# Designing a minibinder for a hemerythrin-like protein

Our starting design is a 76-residue minibinder, and the model cannot place it on the target with any confidence. That target is a hemerythrin-like domain-containing protein from Lentisphaerota, possibly just one domain of it. Every structure and outcome here is computed; none is measured.

Target: MNSRNHTWIRSGVELVDEQHKEYFRRLDILLGMMEKSELNDYELRRSFDFFRSYAVVHFDTEELLMKISSYPETEGHMRTHEFFSETIERMAEELSVSRDISLVAEELKVFLTGWLEDHIETFDLKLTKFLKERVLANELKDS

Starting design: SRSILEVLDLLEEIIDEVYKRAERRLRKAKRERETEGDDSDDFMIEFLEWWLRVLVRSGREIKRAKRRARRRRRRQ

Predicted starting complex, target first:
């Protein structure tokens, strides 16, 4: 556990942190609409559009970080990004033919809360840790 | 201290490249909205415009951090 050392990396990858904050903010809005029974077909479709758009930008950001740092697990990390995109598109197609948006909304909720939390704590944390270790190693060599 | 300036330079390079990609995607989304005449790209455009604002702010903060780091090195 290296929270002090993570200050550099967290500042250094502030872009990813801002994206995660926005992701969770929009997820909270979706969950709030579901809890209040305010989610309709239109708002659910707009939620899919948001998370689809988010994924494109987020994956671009992480791809550049992995490329610049020569991250050794880039291919596996990018496959999780592909899985997310495919899953979101599958659920959006289900919405277009479903008569019960509550089932699709619940599926989306479960996926967004589970996958992205797992992705952050597994794949993104590994990337962040790798970036920190590479920066620290360079500091030692420069001394 | 040289390492901190190197990290800040790398971050600035990343911000510049992400900005260029986002700007290209924004232009593409706006062209497609005009061509297709529907609002399917509205959230992409909204998100990319927000993201570009974040990138500008982040770039300014990196420049400020670099100036602070240079002043501290010179005072030593």
């Amino acid at each position: 556990m290296n929270s002090r050392n993570h200050t550099w990396i967290r500042s250094g990858v502030e872009l990813v942190d801002e994206q995660h904050k926005e992701y969770f903010r929009r997820l909270d809005i979706l969950l709030g609409m579901m809890e209040k029974s305010e989610l309709n077909d239109y708002e659910l479709r707009r939620s899919f559009d948001f998370f689809r758009s988010y994924a494109v930008v987020h994956f671009d950001t992480e791809e550049l970080l992995m490329k610049i740092s020569s991250y050794p697990e880039t291919e596996g990390h990018m496959r999780t990004h592909e899985f997310f995109s495919e899953t979101i598109e599958r659920m959006a197609e289900e919405l277009s033919v479903s008569r019960d948006i509550s089932l699709v909304a619940e599926e989306l909720k479960v996926f967004l809360t589970g996958w992205l939390e797992d992705h952050i704590e597994t794949f993104d944390l590994k990337l962040t840790k790798f970036l920190k270790e590479r920066v620290l190693a360079n500091e030692l060599k420069d001394s | 201290s040289r390492s901190i300036l190197e990290v800040l330079d790398l971050l600035e390079e990343i911000i510049d490249e992400v900005y260029k990609r986002a700007e290209r995607r924004l232009r593409k989304a706006k062209r497609e909205r005009e061509t297709e005449g529907d609002d399917s790209d509205d959230f992409m455009i909204e998100f990319l415009e927000w993201w570009l604002r974040v990138l500008v702010r982040s770039g300014r903060e990196i420049k400020r951090a670099k100036r602070r780091a240079r002043r501290r090195r010179r005072r030593q």

Each variant applies swaps to the working design, the best binder so far, and is compared with it.

## Variant 1

Problem: Would Ile4Asp, Ile14Val, Phe47Ile and Leu55Phe together hurt binding?

Solution: No, they are predicted to help, and all four carry forward. A definite pose emerges. Val14 rests on the target's Leu64 and Leu65, Ile47 on its Asp49 and Phe50, and Phe55 on its Leu15 and Val57; Asp4 has no lasting partner. Hydrophobic packing plausibly anchors the helices, though no single swap can claim the credit.

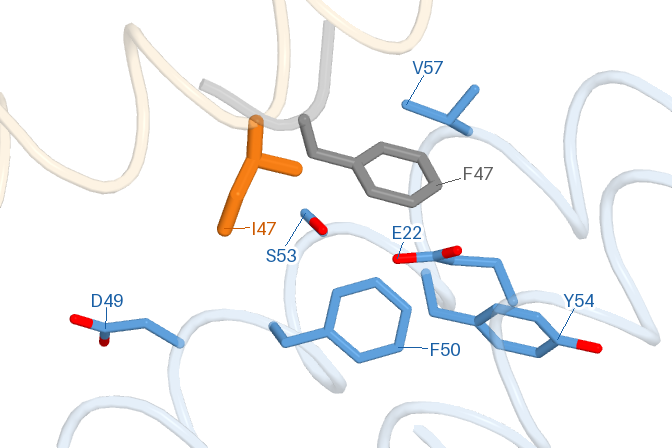
Phe47Ile near target Asp49 and Phe50, with the old side chain gray, the new one orange and target residues blue. These views use one predicted model apiece and draw its polar contacts as dashes; only those that persist from model to model count as bonds in the text.

## Variant 2

Problem: Does combining Arg21Glu, Arg25Lys, Arg57Glu and Glu61Val improve binding?

Solution: No, the prediction is a severe regression, with no reliable pose. The binder's Arg21 and Arg25 normally pair with target Asp60, and Arg57 with target Glu18. Glutamates facing these acids probably repel, outweighing any relief from removing Glu61 beside target Glu14.

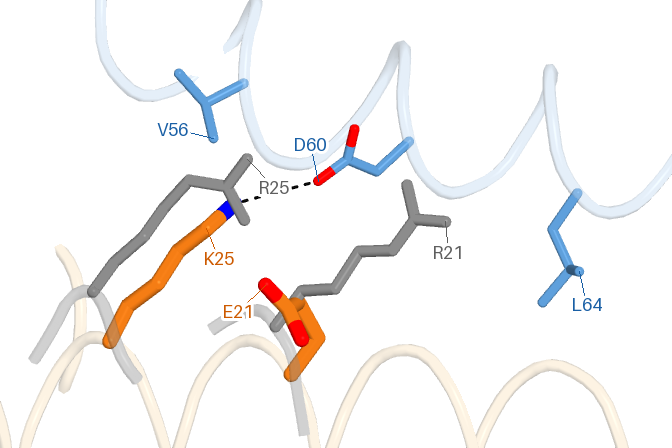
Arg25Lys and Arg21Glu by target Val56, Asp60 and Leu64.

## Variant 3

Problem: Which binds more strongly, the working design or a variant with Leu11Ile, Leu48Val, Trp51Glu and Arg72Ala?

Solution: The working design, by a wide predicted margin; the variant has no dependable placement. The binder's Leu11, Leu48 and Arg72 make little or no contact, whereas Trp51 lies against target Gln19, Tyr54 and Val57. Replacing that broad ring with a charge is the likeliest culprit.

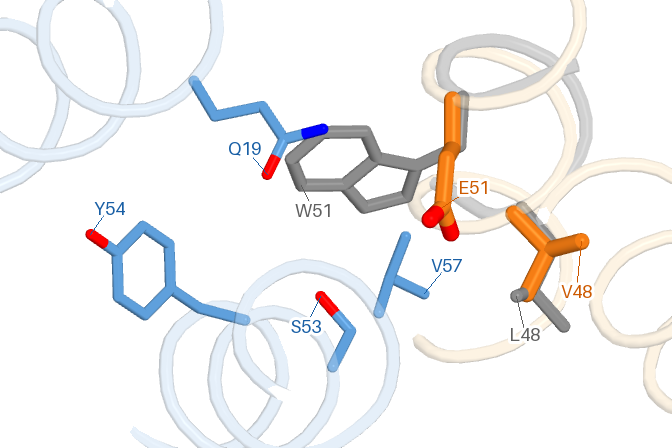
Trp51Glu and Leu48Val laid onto the earlier pose, near target Gln19, Tyr54 and Val57.

## Variant 4

Problem: What is your best estimate: does Val7Ala strengthen, weaken or preserve binding?

Solution: It preserves it, by this estimate, and Val7 stays. Alanine gives up valine's contact with target Val135, which apparently contributes little.

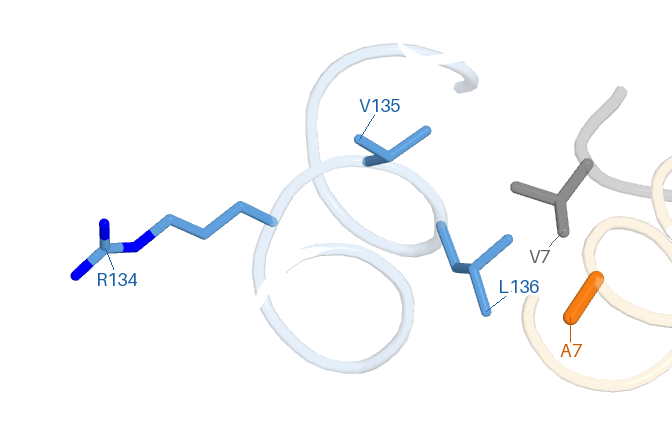
Val7Ala beside target Arg134, Val135 and Leu136.

## Variant 5

Problem: Say we introduce Phe43Gly. Gain, loss or no real change?

Solution: A predicted gain, and Gly43 joins the working design. Phenylalanine presses on target Arg46 and Asp49, while glycine only grazes Asp49; elsewhere, binder Ser3 reaches target Glu139. A bulky ring may suit this charged patch poorly, but the contacts don't settle the reason.

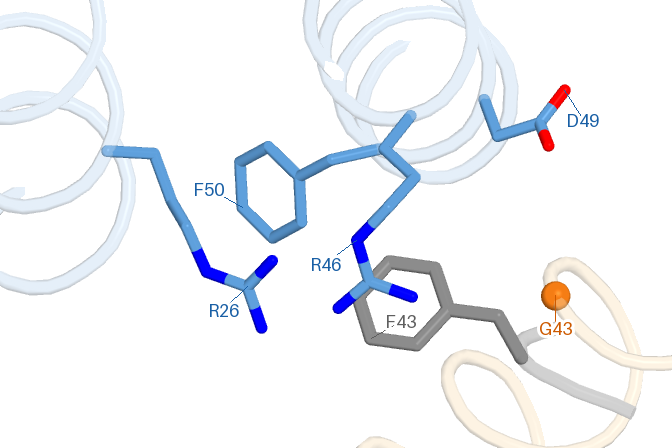
Phe43Gly near target Arg46 and Asp49.

## Variant 6

Problem: How would Met44Ala, Glu61Lys and Ala69Val change the interaction?

Solution: They would strengthen it, the model predicts, so we keep all three. Lys61 replaces a like-charge encounter with target Glu14 by a salt bridge, an appealing explanation, though not tested alone. Ala44 keeps methionine's contact with target Asp49 but not Ser53, and position 69 stays off the interface. The pose also shifts: binder Val14 reaches target Ile68, Asp42 hydrogen-bonds to target Tyr42, and Glu46 pairs with target Arg26.

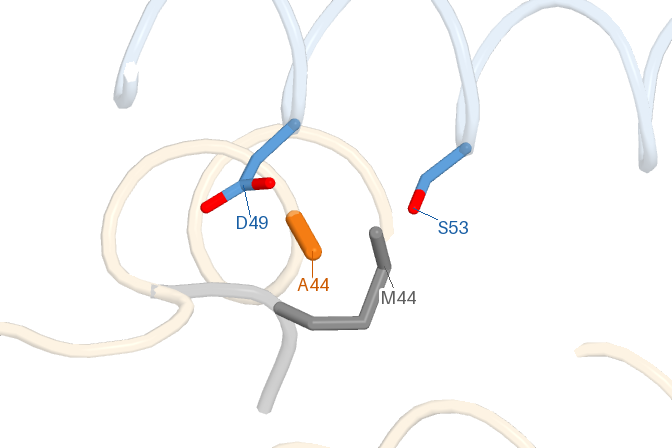
Met44Ala beside target Asp49 and Ser53.

## Variant 7

Problem: Would Arg25Met hurt the binder's hold?

Solution: No, the model expects no real effect, and arginine stays. Methionine forfeits the salt bridge to target Asp60 but extends packing from the target's Val56 to its Ser53 and Val57. The added nonpolar contact seems to compensate.

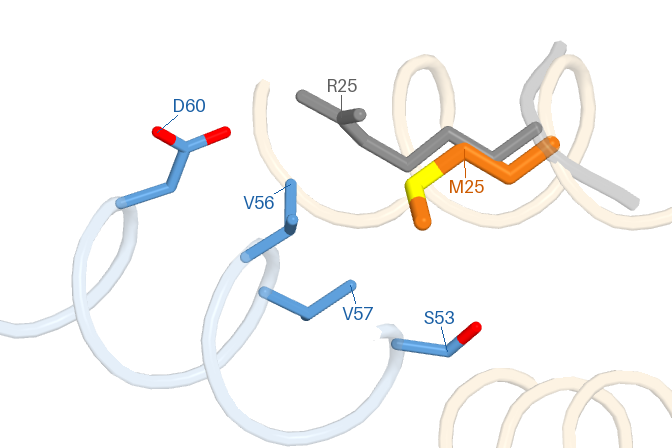
Arg25Met among target Ser53, Val56, Val57 and Asp60.

## Variant 8

Problem: Is Arg25Ala an improvement?

Solution: No, it is a predicted regression. Alanine reaches neither Val56 nor Asp60 on the target. Taken with methionine, this suggests that the position needs a long side chain more than it needs a charge.

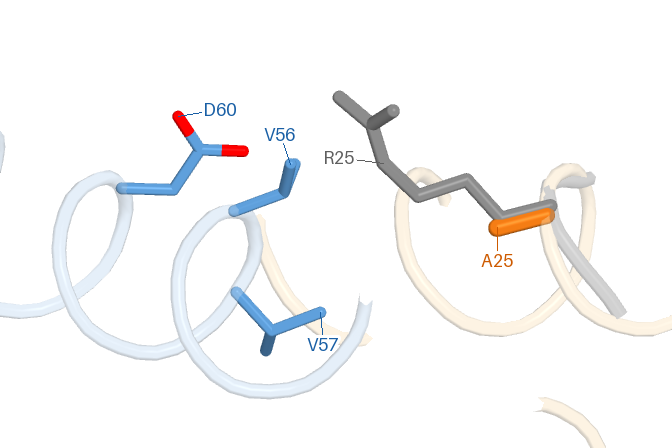
Arg25Ala opposite target Val56, Val57 and Asp60.

## Variant 9

Problem: Rank Lys61Arg against the working design: which binds more strongly?

Solution: Neither; they look equivalent in the model, so Lys61 remains. Arginine keeps the salt bridge to target Glu14 and adds one to target Glu18, but loses lysine's contact with target Ser11. Either positive side chain appears sufficient.

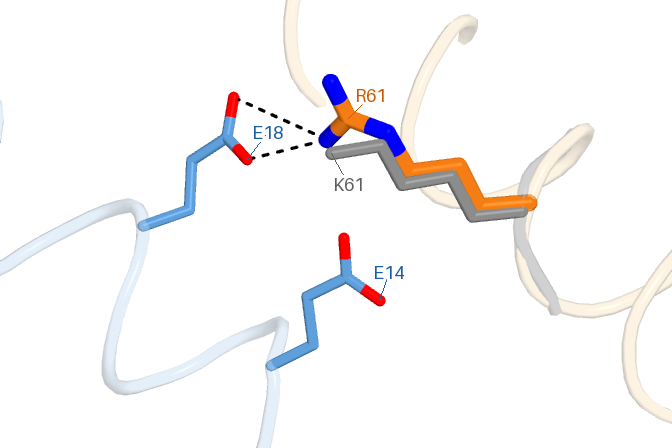
Lys61Arg near target Glu14 and Glu18, with the old binder laid onto the new pose.

## Variant 10

Problem: Would you estimate that Leu10Met strengthens, weakens or preserves binding?

Solution: It preserves it, by this estimate, and we keep leucine. Methionine settles on target Ile68, which leucine only brushes, while binder Glu46 loses its bridge to target Arg26. The closer packing brings no evident net benefit.

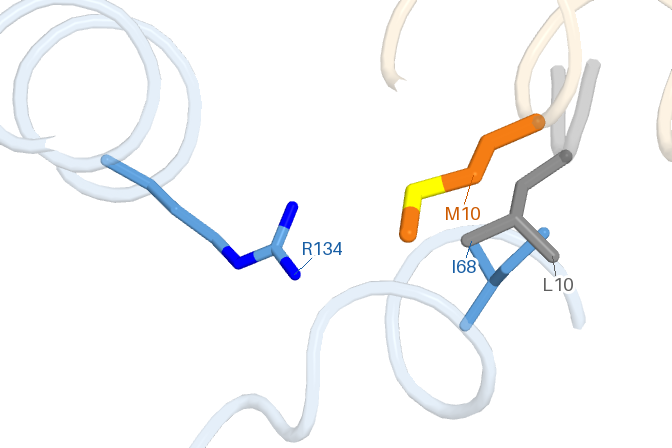
Leu10Met near target Ile68 and Arg134.

## Variant 11

Problem: Say we combine Leu10Ala, Asp39Leu, Val54Thr and Phe55Leu. Gain, loss or no real change?

Solution: No real change is predicted, and none is adopted. Ala10 touches target Ile68, Leu39 meets target Tyr42 as aspartate does, and Thr54 remains marginal. Leu55 loses target Val57 and only skims Leu15, while binder Arg57 lets go of target Glu18. These contacts seem negotiable, unless the effects cancel.

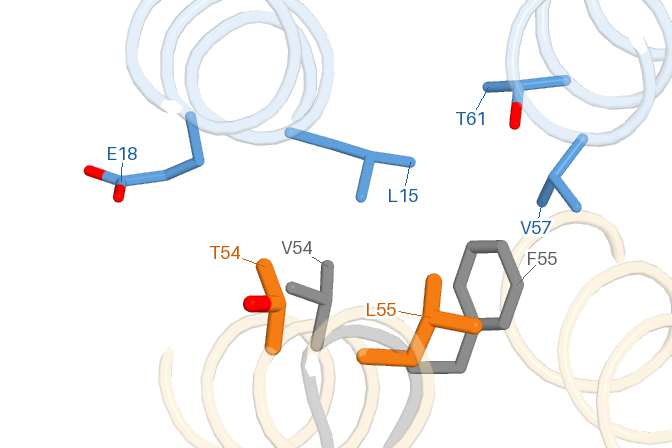
Phe55Leu and Val54Thr near target Leu15, Glu18 and Val57.

## Variant 12

Problem: How would Glu17Ala, Glu46Lys, Trp50Tyr and Arg57Glu change the interaction?

Solution: They are predicted to weaken it. Lys46 loses glutamate's bridges to target Arg26 and Arg46, and Glu57 loses arginine's bridge to target Glu18. Tyr50 hydrogen-bonds to target Glu22 but gives up tryptophan's packing on the target's Glu18 and Gln19. Ala17 scarcely reaches target Leu64, and the pose moves. Both charge reversals face like charges, making them reasonable suspects.

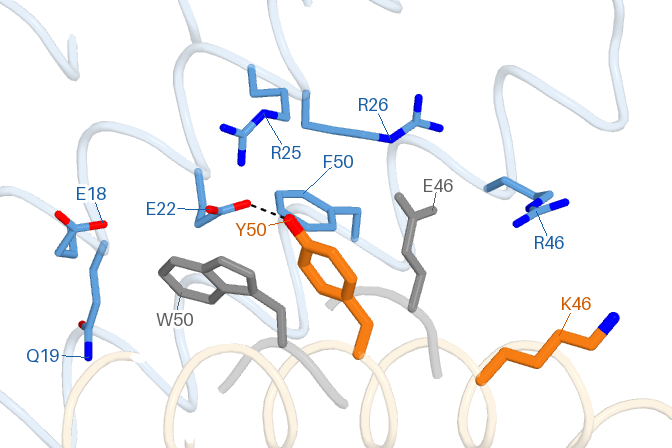
Trp50Tyr and Glu46Lys near target Glu18, Gln19, Glu22, Arg26 and Arg46.

## Variant 13

Problem: Would Glu17Asp, Glu46His and Ala65Ser hurt binding?

Solution: Yes, they are predicted to hurt badly. Asp17 still touches target Leu64, but His46 loses both arginine partners, Ser65 loses alanine's contact with target Trp8, and binder Asp42 releases target Tyr42. Suspicion again falls on removing the acid at 46, though that swap is never tested alone.

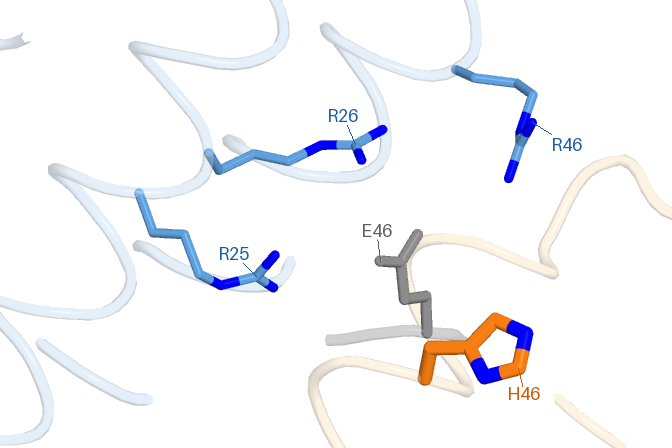
Glu46His facing target Arg25, Arg26 and Arg46.

## Variant 14

Problem: Do Ser3Thr, Ala44Glu, Ile47Phe and Trp51Gln add up to an improvement?

Solution: No; predicted binding is neither better nor worse, so the working design stands. Thr3 adds a hydrogen bond to target Glu139, Glu44 trades target Asp49 for Ser53, and Phe47 extends its packing to target Val57. Gln51 loses the target's Tyr54 and His58 but hydrogen-bonds to its Gln19. In this company, then, tryptophan is replaceable, perhaps because gains offset losses.

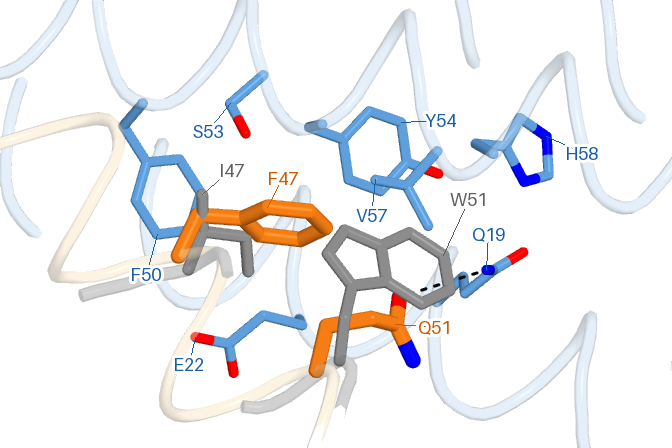
Ile47Phe and Trp51Gln near target Gln19, Phe50, Tyr54, Val57 and His58.

## Variant 15

Problem: Which binds more strongly, Ala44Lys or the working design?

Solution: The working design is predicted to be stronger. We might expect lysine to pair with target Asp49, but it leaves that residue for Ser53, and binder Trp50 loses target Glu18. Glu44 makes the same move in variant 14 without a net penalty, so the contacts don't fully explain this loss.

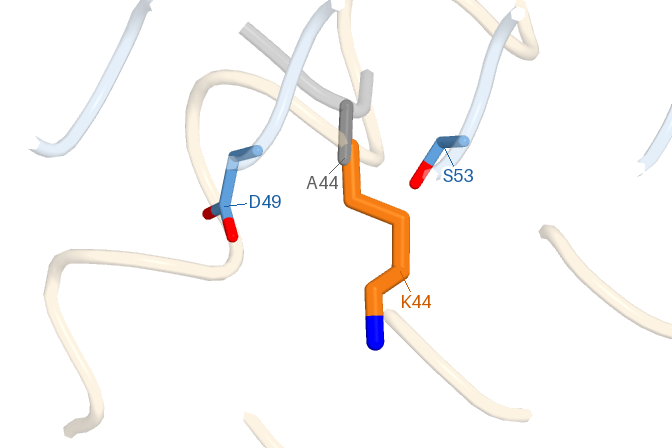
Ala44Lys beside target Asp49 and Ser53.

## Variant 16

Problem: By your best estimate, does Val7Asn strengthen, weaken or preserve binding?

Solution: It strengthens it, by this estimate, and Asn7 is kept. Valine now rests on target Trp8; asparagine instead lies against target Val135 and hydrogen-bonds to the backbone of that residue and Arg134. Binder Leu11 gains target Leu136, although Glu46 loses target Arg26. The amide probably supplies what neither valine nor alanine can: a polar partner for the backbone.

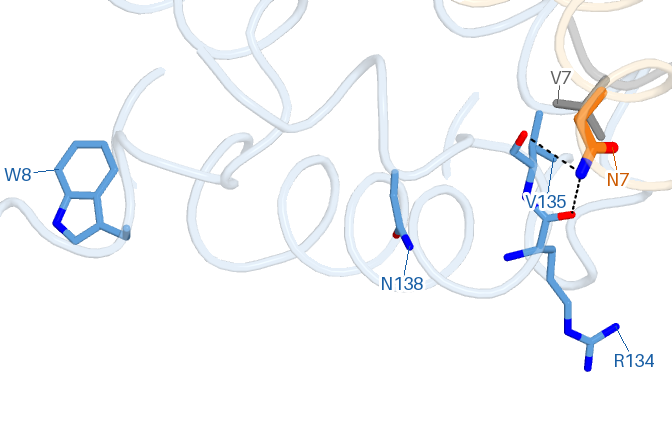
Val7Asn near target Trp8, Arg134 and Val135.

## What this target wants

Variant 16 is the best overall, with a confidently modelled interface and far better predicted binding than the start.

Final design: SRSDLENLDLLEEVIDEVYKRAERRLRKAKRERETEGDDSDDGAIEILEWWLRVFVRSGRKIKRAKRRVRRRRRRQ

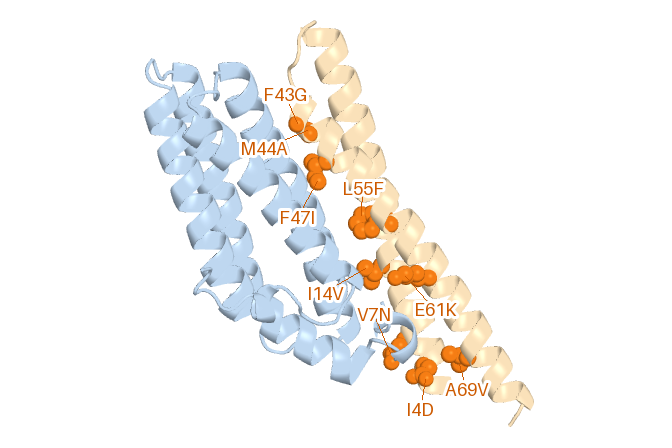
The final complex, target pale blue and binder pale orange, with side chains that differ from the start as orange spheres.

The predictions favor a nonpolar middle. The binder's Val14 covers the target's Leu64, Leu65 and Ile68, while Ile47, Trp51 and Phe55 cover its Phe50, Tyr54 and Val57, with some room for substitution. Binder Trp50 lies across target Glu18, Gln19 and Glu22.

Around this, they favor matched charges: binder Arg21 toward target Asp60, Arg57 toward target Glu18, lysine or arginine at 61 toward target Glu14, and Glu46 toward the target's Arg25 and Arg46. Much of that evidence comes from grouped swaps. Single swaps support glycine at binder position 43, a long side chain at 25, and asparagine at 7 to engage the target's backbone.

The predictions argue against alanine at binder position 25, phenylalanine at 43 and lysine at 44. Less certainly, they warn against glutamate at 21, 51 or 57, and against giving up the acid at 46.